# Reshaping a minibinder against a Vibrio Knr4/Smi1-like protein

The surface covered on this Knr4/Smi1-like domain-containing protein from Vibrio combined a hydrophobic patch formed largely by helices, a polar stretch of strand and loop, and a pair of phenylalanines flanked by acidic residues. A 76-residue minibinder lay across it, making contact mainly through its first and third helices. All structures and effects described here come from a prediction model, and real binding may differ.

Target sequence: MYDLFNSMIDSMVECTRKKKYTADEIASFEGRLGYELPETYREFLVKVGTFKHTDKEFGFVFELLNLESIEEWTESICKASGTLFPELLLVASTTSGEHFGFKATSKLLYVFDPECPVELWASEHLKEYGFKDWLAILLNTKFEEVW

Starting binder: QDLGKHEPILQARLLEVIREFRKILPDGDDDDLEAYIEGLAEEYGEEYQEVLDLYRRWRRQRRRRRRRRRRRRRRR

Predicted starting complex, target first:
């Protein structure tokens, strides 16, 4: 899967690579949060890294956030709603309002509804995926669908 | 431009506006919400104009994604 994902990103002008992580960088981040990231997400950060995809038809952007940005995004979005960190960890976002993240009690990736009040995101979501199942959607559709 | 440094703050503001709108008009649709944000932009200026621009982008991109998905599914 990761070799195919890397080949797809490298072959697409719509994709911009951002950062790959070492296991030590990820462990340091986990230590600051007091939260252990899902194993498949850690593997993805090491083997593929973060990236941005910009749709060429109408400029829709999907972005997998750098670890350095996750704290800011989660605090800005969830703190504004009163949701307590670290119940949610936001790891991806789009330019049409979708947010993607992990909940403290699960290893699943969740898709949050921007029409739903953010204080309910800890208990409500549009979709949930095993992380690899979500990656398969991105890979099989070449980012035409992001959930 | 990218999902830049300012983007999470602006998205947080829009999400707060949506929350307040739902208290005022629980059954309001997307057009009602856009009109509500337009009113805020007229009254409070540039800060809410940025929020309005963001919401219009969300609506435009969601519509285009839905149309593209429907075209793919209707091929026989």
């Amino acid at each position: 899967m990761y070799d195919l994902f890397n080949s797809m990103i490298d072959s697409m002008v719509e994709c911009t690579r951002k950062k790959k992580y070492t296991a030590d960088e990820i462990a340091s981040f986990e230590g600051r949060l007091g939260y252990e990231l899902p194993e498949t997400y850690r593997e993805f950060l090491v083997k593929v890294g973060t990236f941005k995809h910009t749709d060429k038809e109408f400029g829709f952007v999907f972005e997998l956030l750098n670890l350095e940005s996750i704290e800011e995004w989660t605090e800005s979005i969830c703190k504004a709603s009163g949701t307590l960190f670290p119940e949610l960890l936001l790891v991806a976002s789009t330019t049409s309002g979708e947010h993607f993240g992990f909940k403290a009690t699960s290893k699943l990736l969740y898709v949050f509804d921007p029409e739903c009040p953010v204080e309910l995101w800890a208990s409500e979501h549009l979709k949930e995926y095993g992380f690899k199942d979500w990656l398969a959607i991105l890979l099989n559709t070449k980012f035409e669908e992001v959930w | 431009q990218d999902l830049g440094k300012h983007e999470p703050i602006l998205q947080a503001r829009l999400l707060e506006v949506i929350r307040e709108f739902r208290k005022i008009l629980p059954d309001g649709d997307d057009d009602d919400l856009e009109a509500y944000i337009e009113g805020l932009a007229e009254e409070y200026g540039e800060e809410y104009q940025e929020v309005l621009d963001l919401y219009r982008r969300w609506r435009r991109q969601r519509r285009r994604r839905r149309r593209r998905r429907r075209r793919r599914r209707r091929r026989r």

Each step changed the parent sequence, meaning the best binder up to that point, and was compared with it.

## Step 1: R57A

R57A made predicted binding much weaker. In binder helix 3, arginine had packed against target T95 and hydrogen bonded to its backbone, whereas alanine hardly reached it. Binder Q61 also lost its hydrogen bonds to target G59 and T95, suggesting that R57 supported a local polar network. The change was dropped.

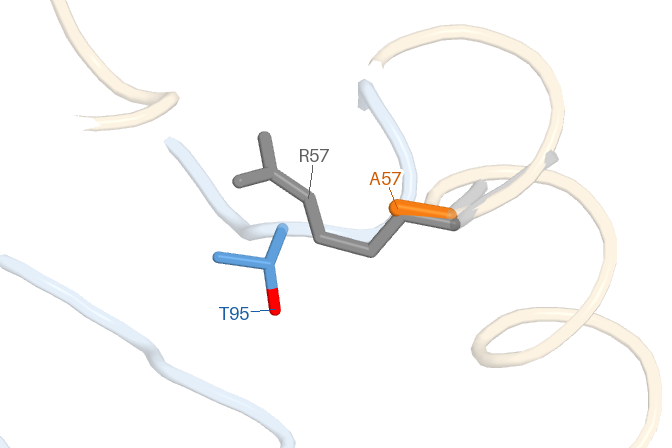
R57A beside target T95, with the old side chain gray, the new one orange and target residues blue, as in all close-ups. Here and below, any dashes link polar atoms that lie close in one sampled model; some don't hold up in repeat predictions, and the text doesn't count them.

## Step 2: L15I+L54V

With L15I+L54V, computed binding went up. In helix 1, the branched isoleucine kept leucine's hydrophobic contacts with target I77, P114 and W121 but lost V118, while binder A12 gained target S76. Position 54 in helix 3 had no lasting target contact before or after. The contacts did not clearly explain the gain, and the pair entered the parent sequence together.

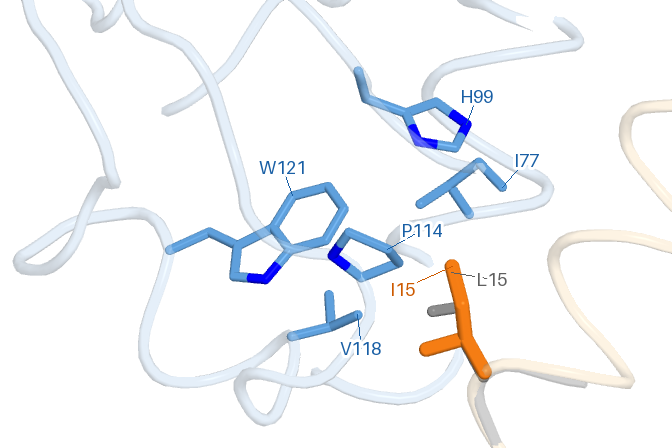
L15I among target I77, H99, P114, V118 and W121.

## Step 3: D2P+R65V

D2P+R65V was computed to be strongly unfavorable. Proline in the binder's opening loop lost the salt bridge to target K52. In helix 3, valine touched target F60 and W147 but gave up arginine's packing on F58, hydrogen bond to S96 and salt bridge to E98. It may have been too short for this site, although proline could also have constrained the loop. Neither was kept.

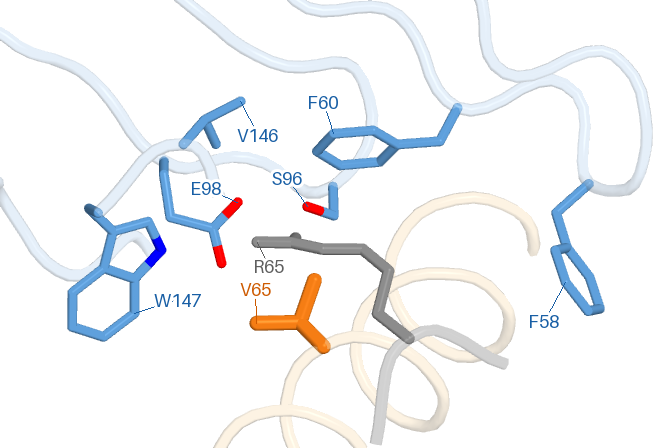
R65V with target F58, F60, S96, E98 and W147.

## Step 4: Q11N+R62Q

Predicted binding was far weaker after Q11N+R62Q, and the model could not place the binder reliably. Binder Q11 had packed on target W73 and hydrogen bonded to H99 and the T94 backbone. Binder R62 had bonded to the target S96 backbone and paired with E115. Shortening one side chain and neutralizing the other plausibly disrupted these links. The pair was discarded.

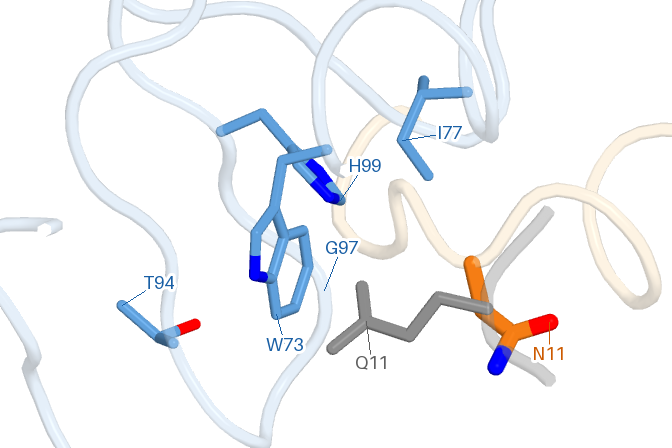
Q11N, laid onto the earlier design's pose, near target W73, T94 and H99.

## Step 5: D2E

D2E left computed binding essentially unchanged. The longer glutamate rested against target K52 without aspartate's salt bridge, so that ion pair appeared dispensable. The parent sequence retained D2.

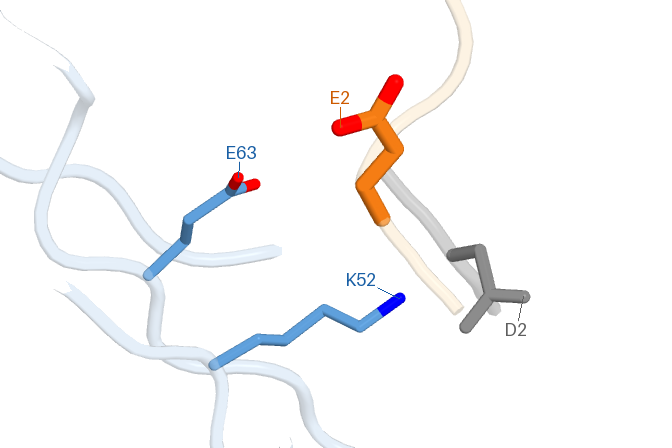
D2E near target K52 and E63, with the old binder laid onto the new pose.

## Step 6: P8M

P8M was computed to be favorable. Proline in helix 1 had packed on target E72 and W73; methionine kept both and reached S76. Binder K5 also gained a salt bridge to target E72. A longer, flexible nonpolar side chain probably covered this target helix better, and removing proline may have steadied the binder's own helix. M8 joined the parent sequence.

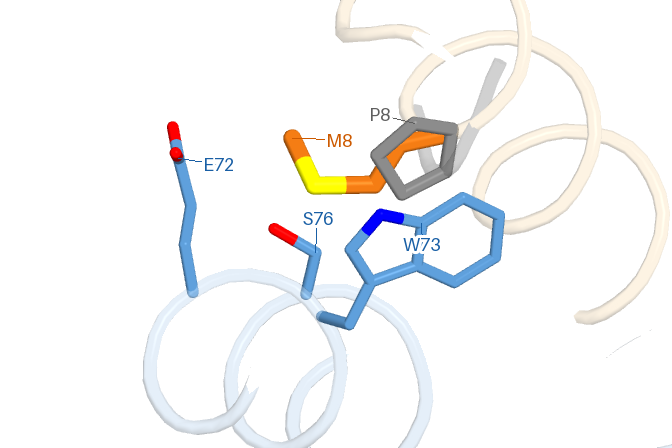
P8M against target E72, W73 and S76.

## Step 7: Y55W+Q61E

Computed binding went down with Y55W+Q61E, both in helix 3. Tryptophan, lacking tyrosine's hydroxyl, lost the hydrogen bond to target E115. Glutamate at 61 kept the bond to target T95 and added one to the S96 backbone, but left F58 and brought negative charge to an acidic surface. Either change could have been responsible, and both were set aside.

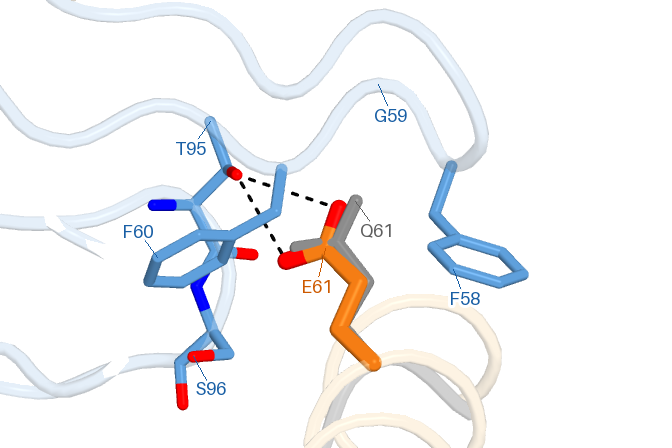
Q61E with target F58, F60, T95 and S96.

## Step 8: R64N+R69A

R64N+R69A made little difference to predicted binding. Further along helix 3, asparagine packed on target F58 as arginine had, while alanine lost the salt bridge to target E145. Binder R72 also faced that glutamate, which may have softened the loss. The pair was not adopted.

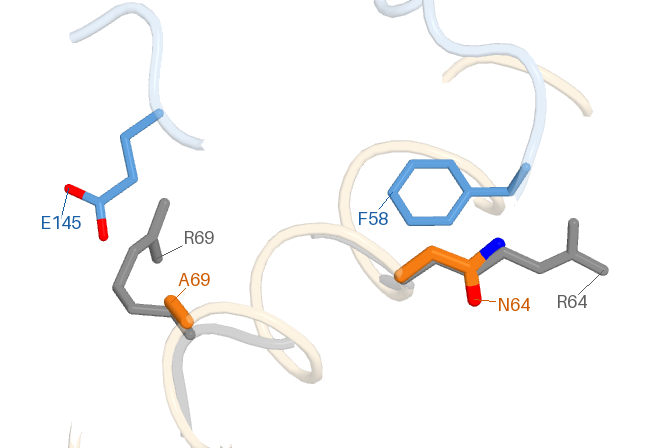
R64N+R69A beside target F58 and E145.

## Step 9: L3I+E7L

For L3I+E7L, computed binding fell sharply. L3, in the opening loop, had nestled against target V61, E63, W73 and S93 through T95, with a backbone hydrogen bond to E63. Isoleucine held none of these, and binder Q11 lost its bonds to target T94 and H99. Position 7 only grazed the target with either residue. Branching near the backbone at position 3 was therefore the likelier problem, though it was not tested alone. Both changes were rejected.

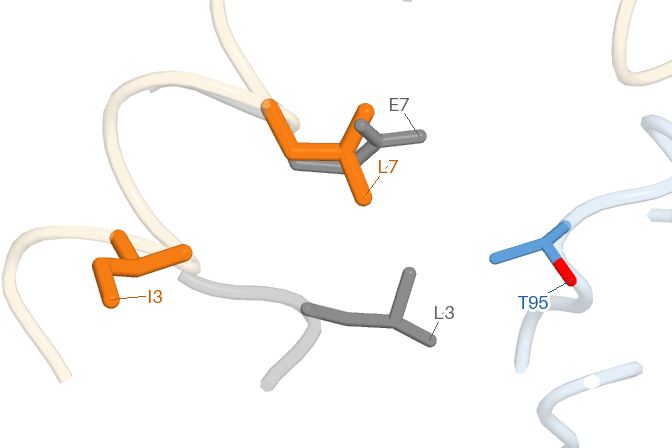
L3I+E7L near target T95, with the old binder laid onto the new pose.

## Step 10: K5R+Q61A

K5R+Q61A gave much weaker predicted binding. Arginine in helix 1 preserved the salt bridge to target E72. Alanine at 61 kept only target F60, losing F58 and the packing and hydrogen bond with T95, and binder R62 lost its bond to the target S96 backbone. Removal of glutamine's reach and amide seemed the more probable cause. The parent sequence stood.

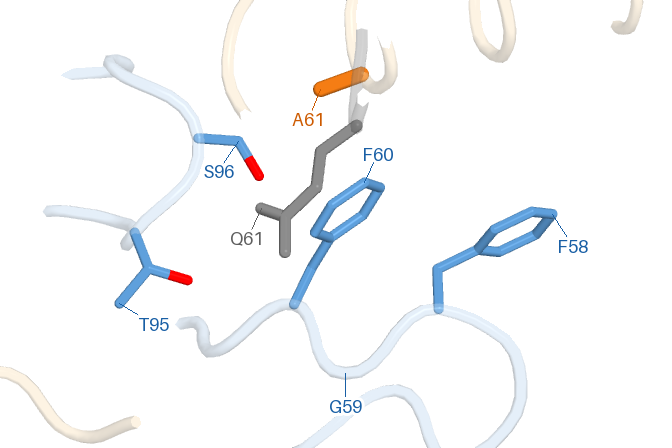
Q61A with target F58, F60 and T95.

## Step 11: R64E+R65Y

R64E+R65Y was computed to be about neutral. Glutamate at 64 still packed on target F58. Tyrosine at 65 lost the links to target S96 and E98, but kept F58 and F60, added packing on E145 and W147, and hydrogen bonded to the V146 and W147 backbone. Unlike valine, it was apparently large and polar enough to replace what arginine had offered. Neither change was carried forward.

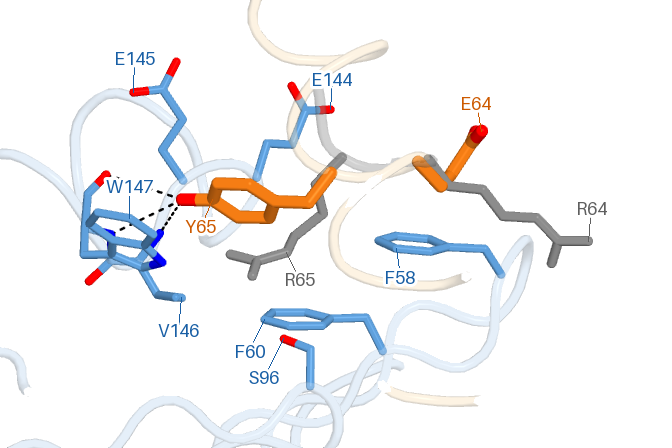
R64E+R65Y with target F58, F60, E145, V146 and W147.

## Step 12: R22H

After R22H, predicted binding stayed level. Histidine in helix 1 kept arginine's packing on target P117 and added a hydrogen bond to the E115 backbone, with no evident net benefit. R22 remained.

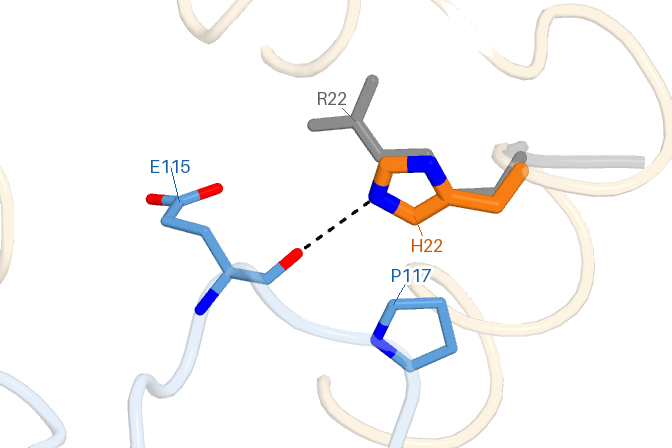
R22H beside target E115 and P117.

## Step 13: W58R

Computed binding scarcely moved with W58R. Tryptophan in helix 3 had lain against target S96, G97 and P114. Arginine kept S96, hydrogen bonded to its backbone and formed a salt bridge with E115. Polar contacts seemed to offset the lost aromatic packing, and W58 stayed.

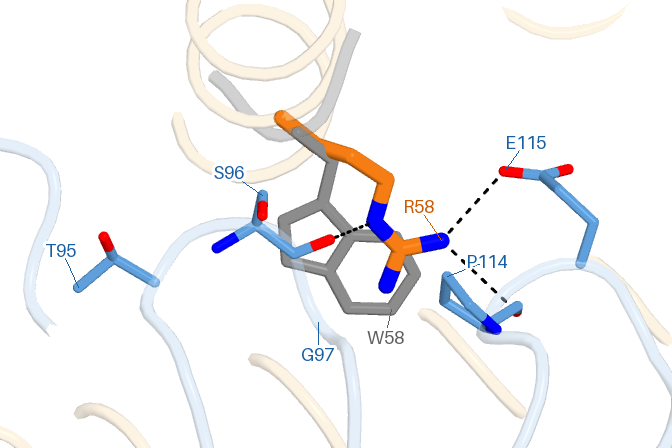
W58R with target S96, G97, P114 and E115.

## Step 14: D32E+R64H

Predicted binding was stronger with D32E+R64H. Position 32, in helix 2, had no persistent target contact in either form, and histidine at 64 packed on target F58 as arginine had. Elsewhere, binder R62 gained a salt bridge to target D113, and binder I15 gained target A80 and P114. The benefit may have been indirect and could not be assigned to either change. Both entered the parent sequence.

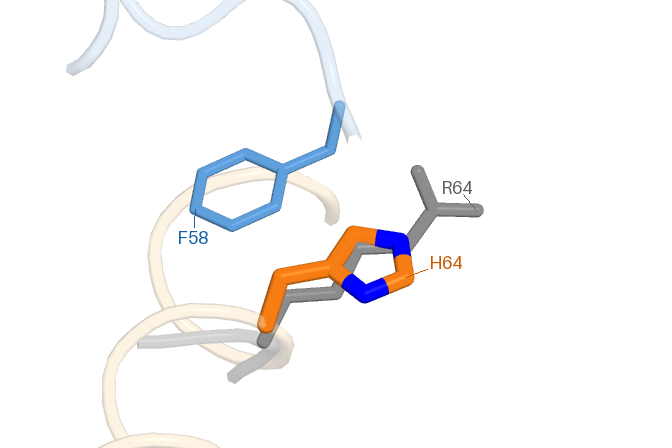
R64H against target F58.

## Step 15: I15Y+R62P

I15Y+R62P was computed to be highly unfavorable, and the binder shifted on the target. Tyrosine hydrogen bonded to target H99 and the G97 backbone but lost isoleucine's packing on A80, S81 and F112. Proline at 62 touched only target F58, giving up the S96 backbone bond and salt bridges to E98, D113 and E115. Lacking a backbone NH, it may also have distorted helix 3. The pair was abandoned.

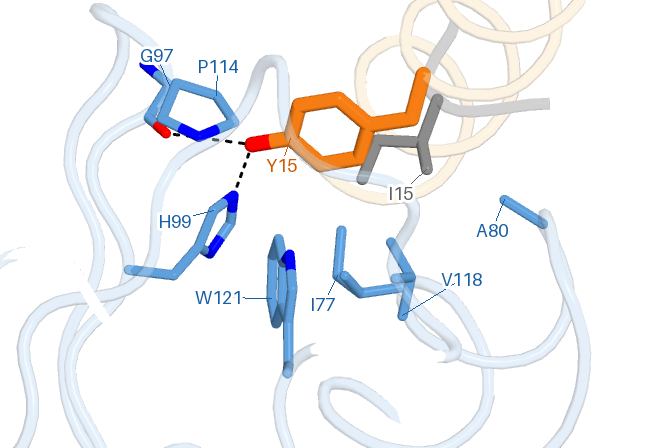
I15Y among target I77, A80, G97, H99, P114 and W121.

## Step 16: I15R+R57H

With I15R+R57H, computed binding dropped steeply. Arginine at 15 bonded to target H99 and the G97 backbone but kept only W121 of the earlier packing, while binder Q11 lost its bonds to target T94 and H99. Histidine at 57 still touched target T95, but its hydrogen bond moved to the G59 backbone. Like tyrosine, arginine probably suited the hydrophobic patch poorly, although R57H may have contributed. Neither was retained.

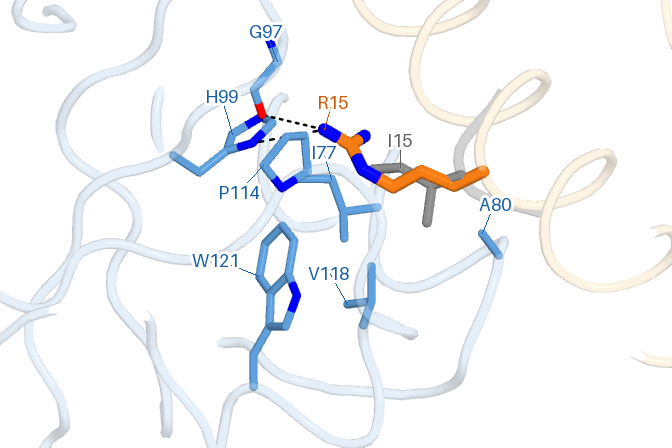
I15R among target I77, G97, H99, P114 and W121.

## The design with P8M+L15I+D32E+L54V+R64H

The best design emerged from step 14. Its predicted binding was much stronger than that of the starting binder, and its interface was modelled with confidence.

Final binder: QDLGKHEMILQARLIEVIREFRKILPDGDDDELEAYIEGLAEEYGEEYQEVLDVYRRWRRQRRHRRRRRRRRRRRR

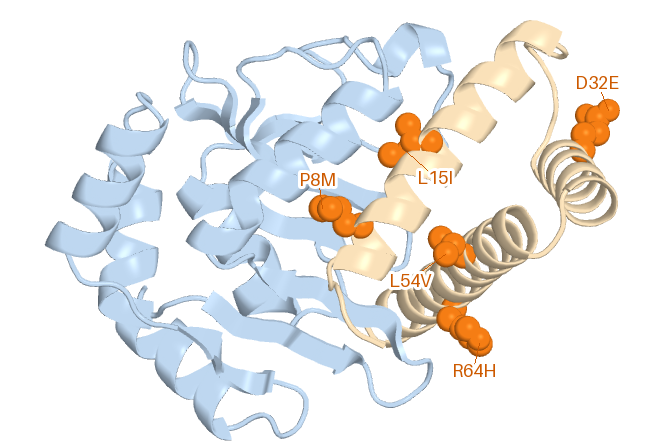
The final complex, with the target pale blue, the binder pale orange and side chains that differ from the start as orange spheres.

## What the predictions favored on this target

The predictions favored nonpolar side chains of suitable shape at the binder's N-terminal end: leucine at 3 between target W73 and the neighboring strands, methionine at 8 along target E72, W73 and S76, and isoleucine at 15 against target I77, P114 and W121.

Around target T94 through H99, they favored long polar side chains. Binder Q11 reached target T94 and H99, binder R57 and Q61 held target T95, and binder R62 linked target S96 with nearby acidic residues. Position 65 accepted arginine or tyrosine beside target F60, while position 58 accepted tryptophan or arginine. Positions 22, 64 and 69 appeared tolerant.

The predictions argued against truncating R57, and against designs with isoleucine at 3, large polar residues at 15, asparagine at 11, alanine or glutamate at 61, glutamine or proline at 62, or valine at 65. Apart from R57A, these warnings came from paired changes, so the blame on any single position remained an inference.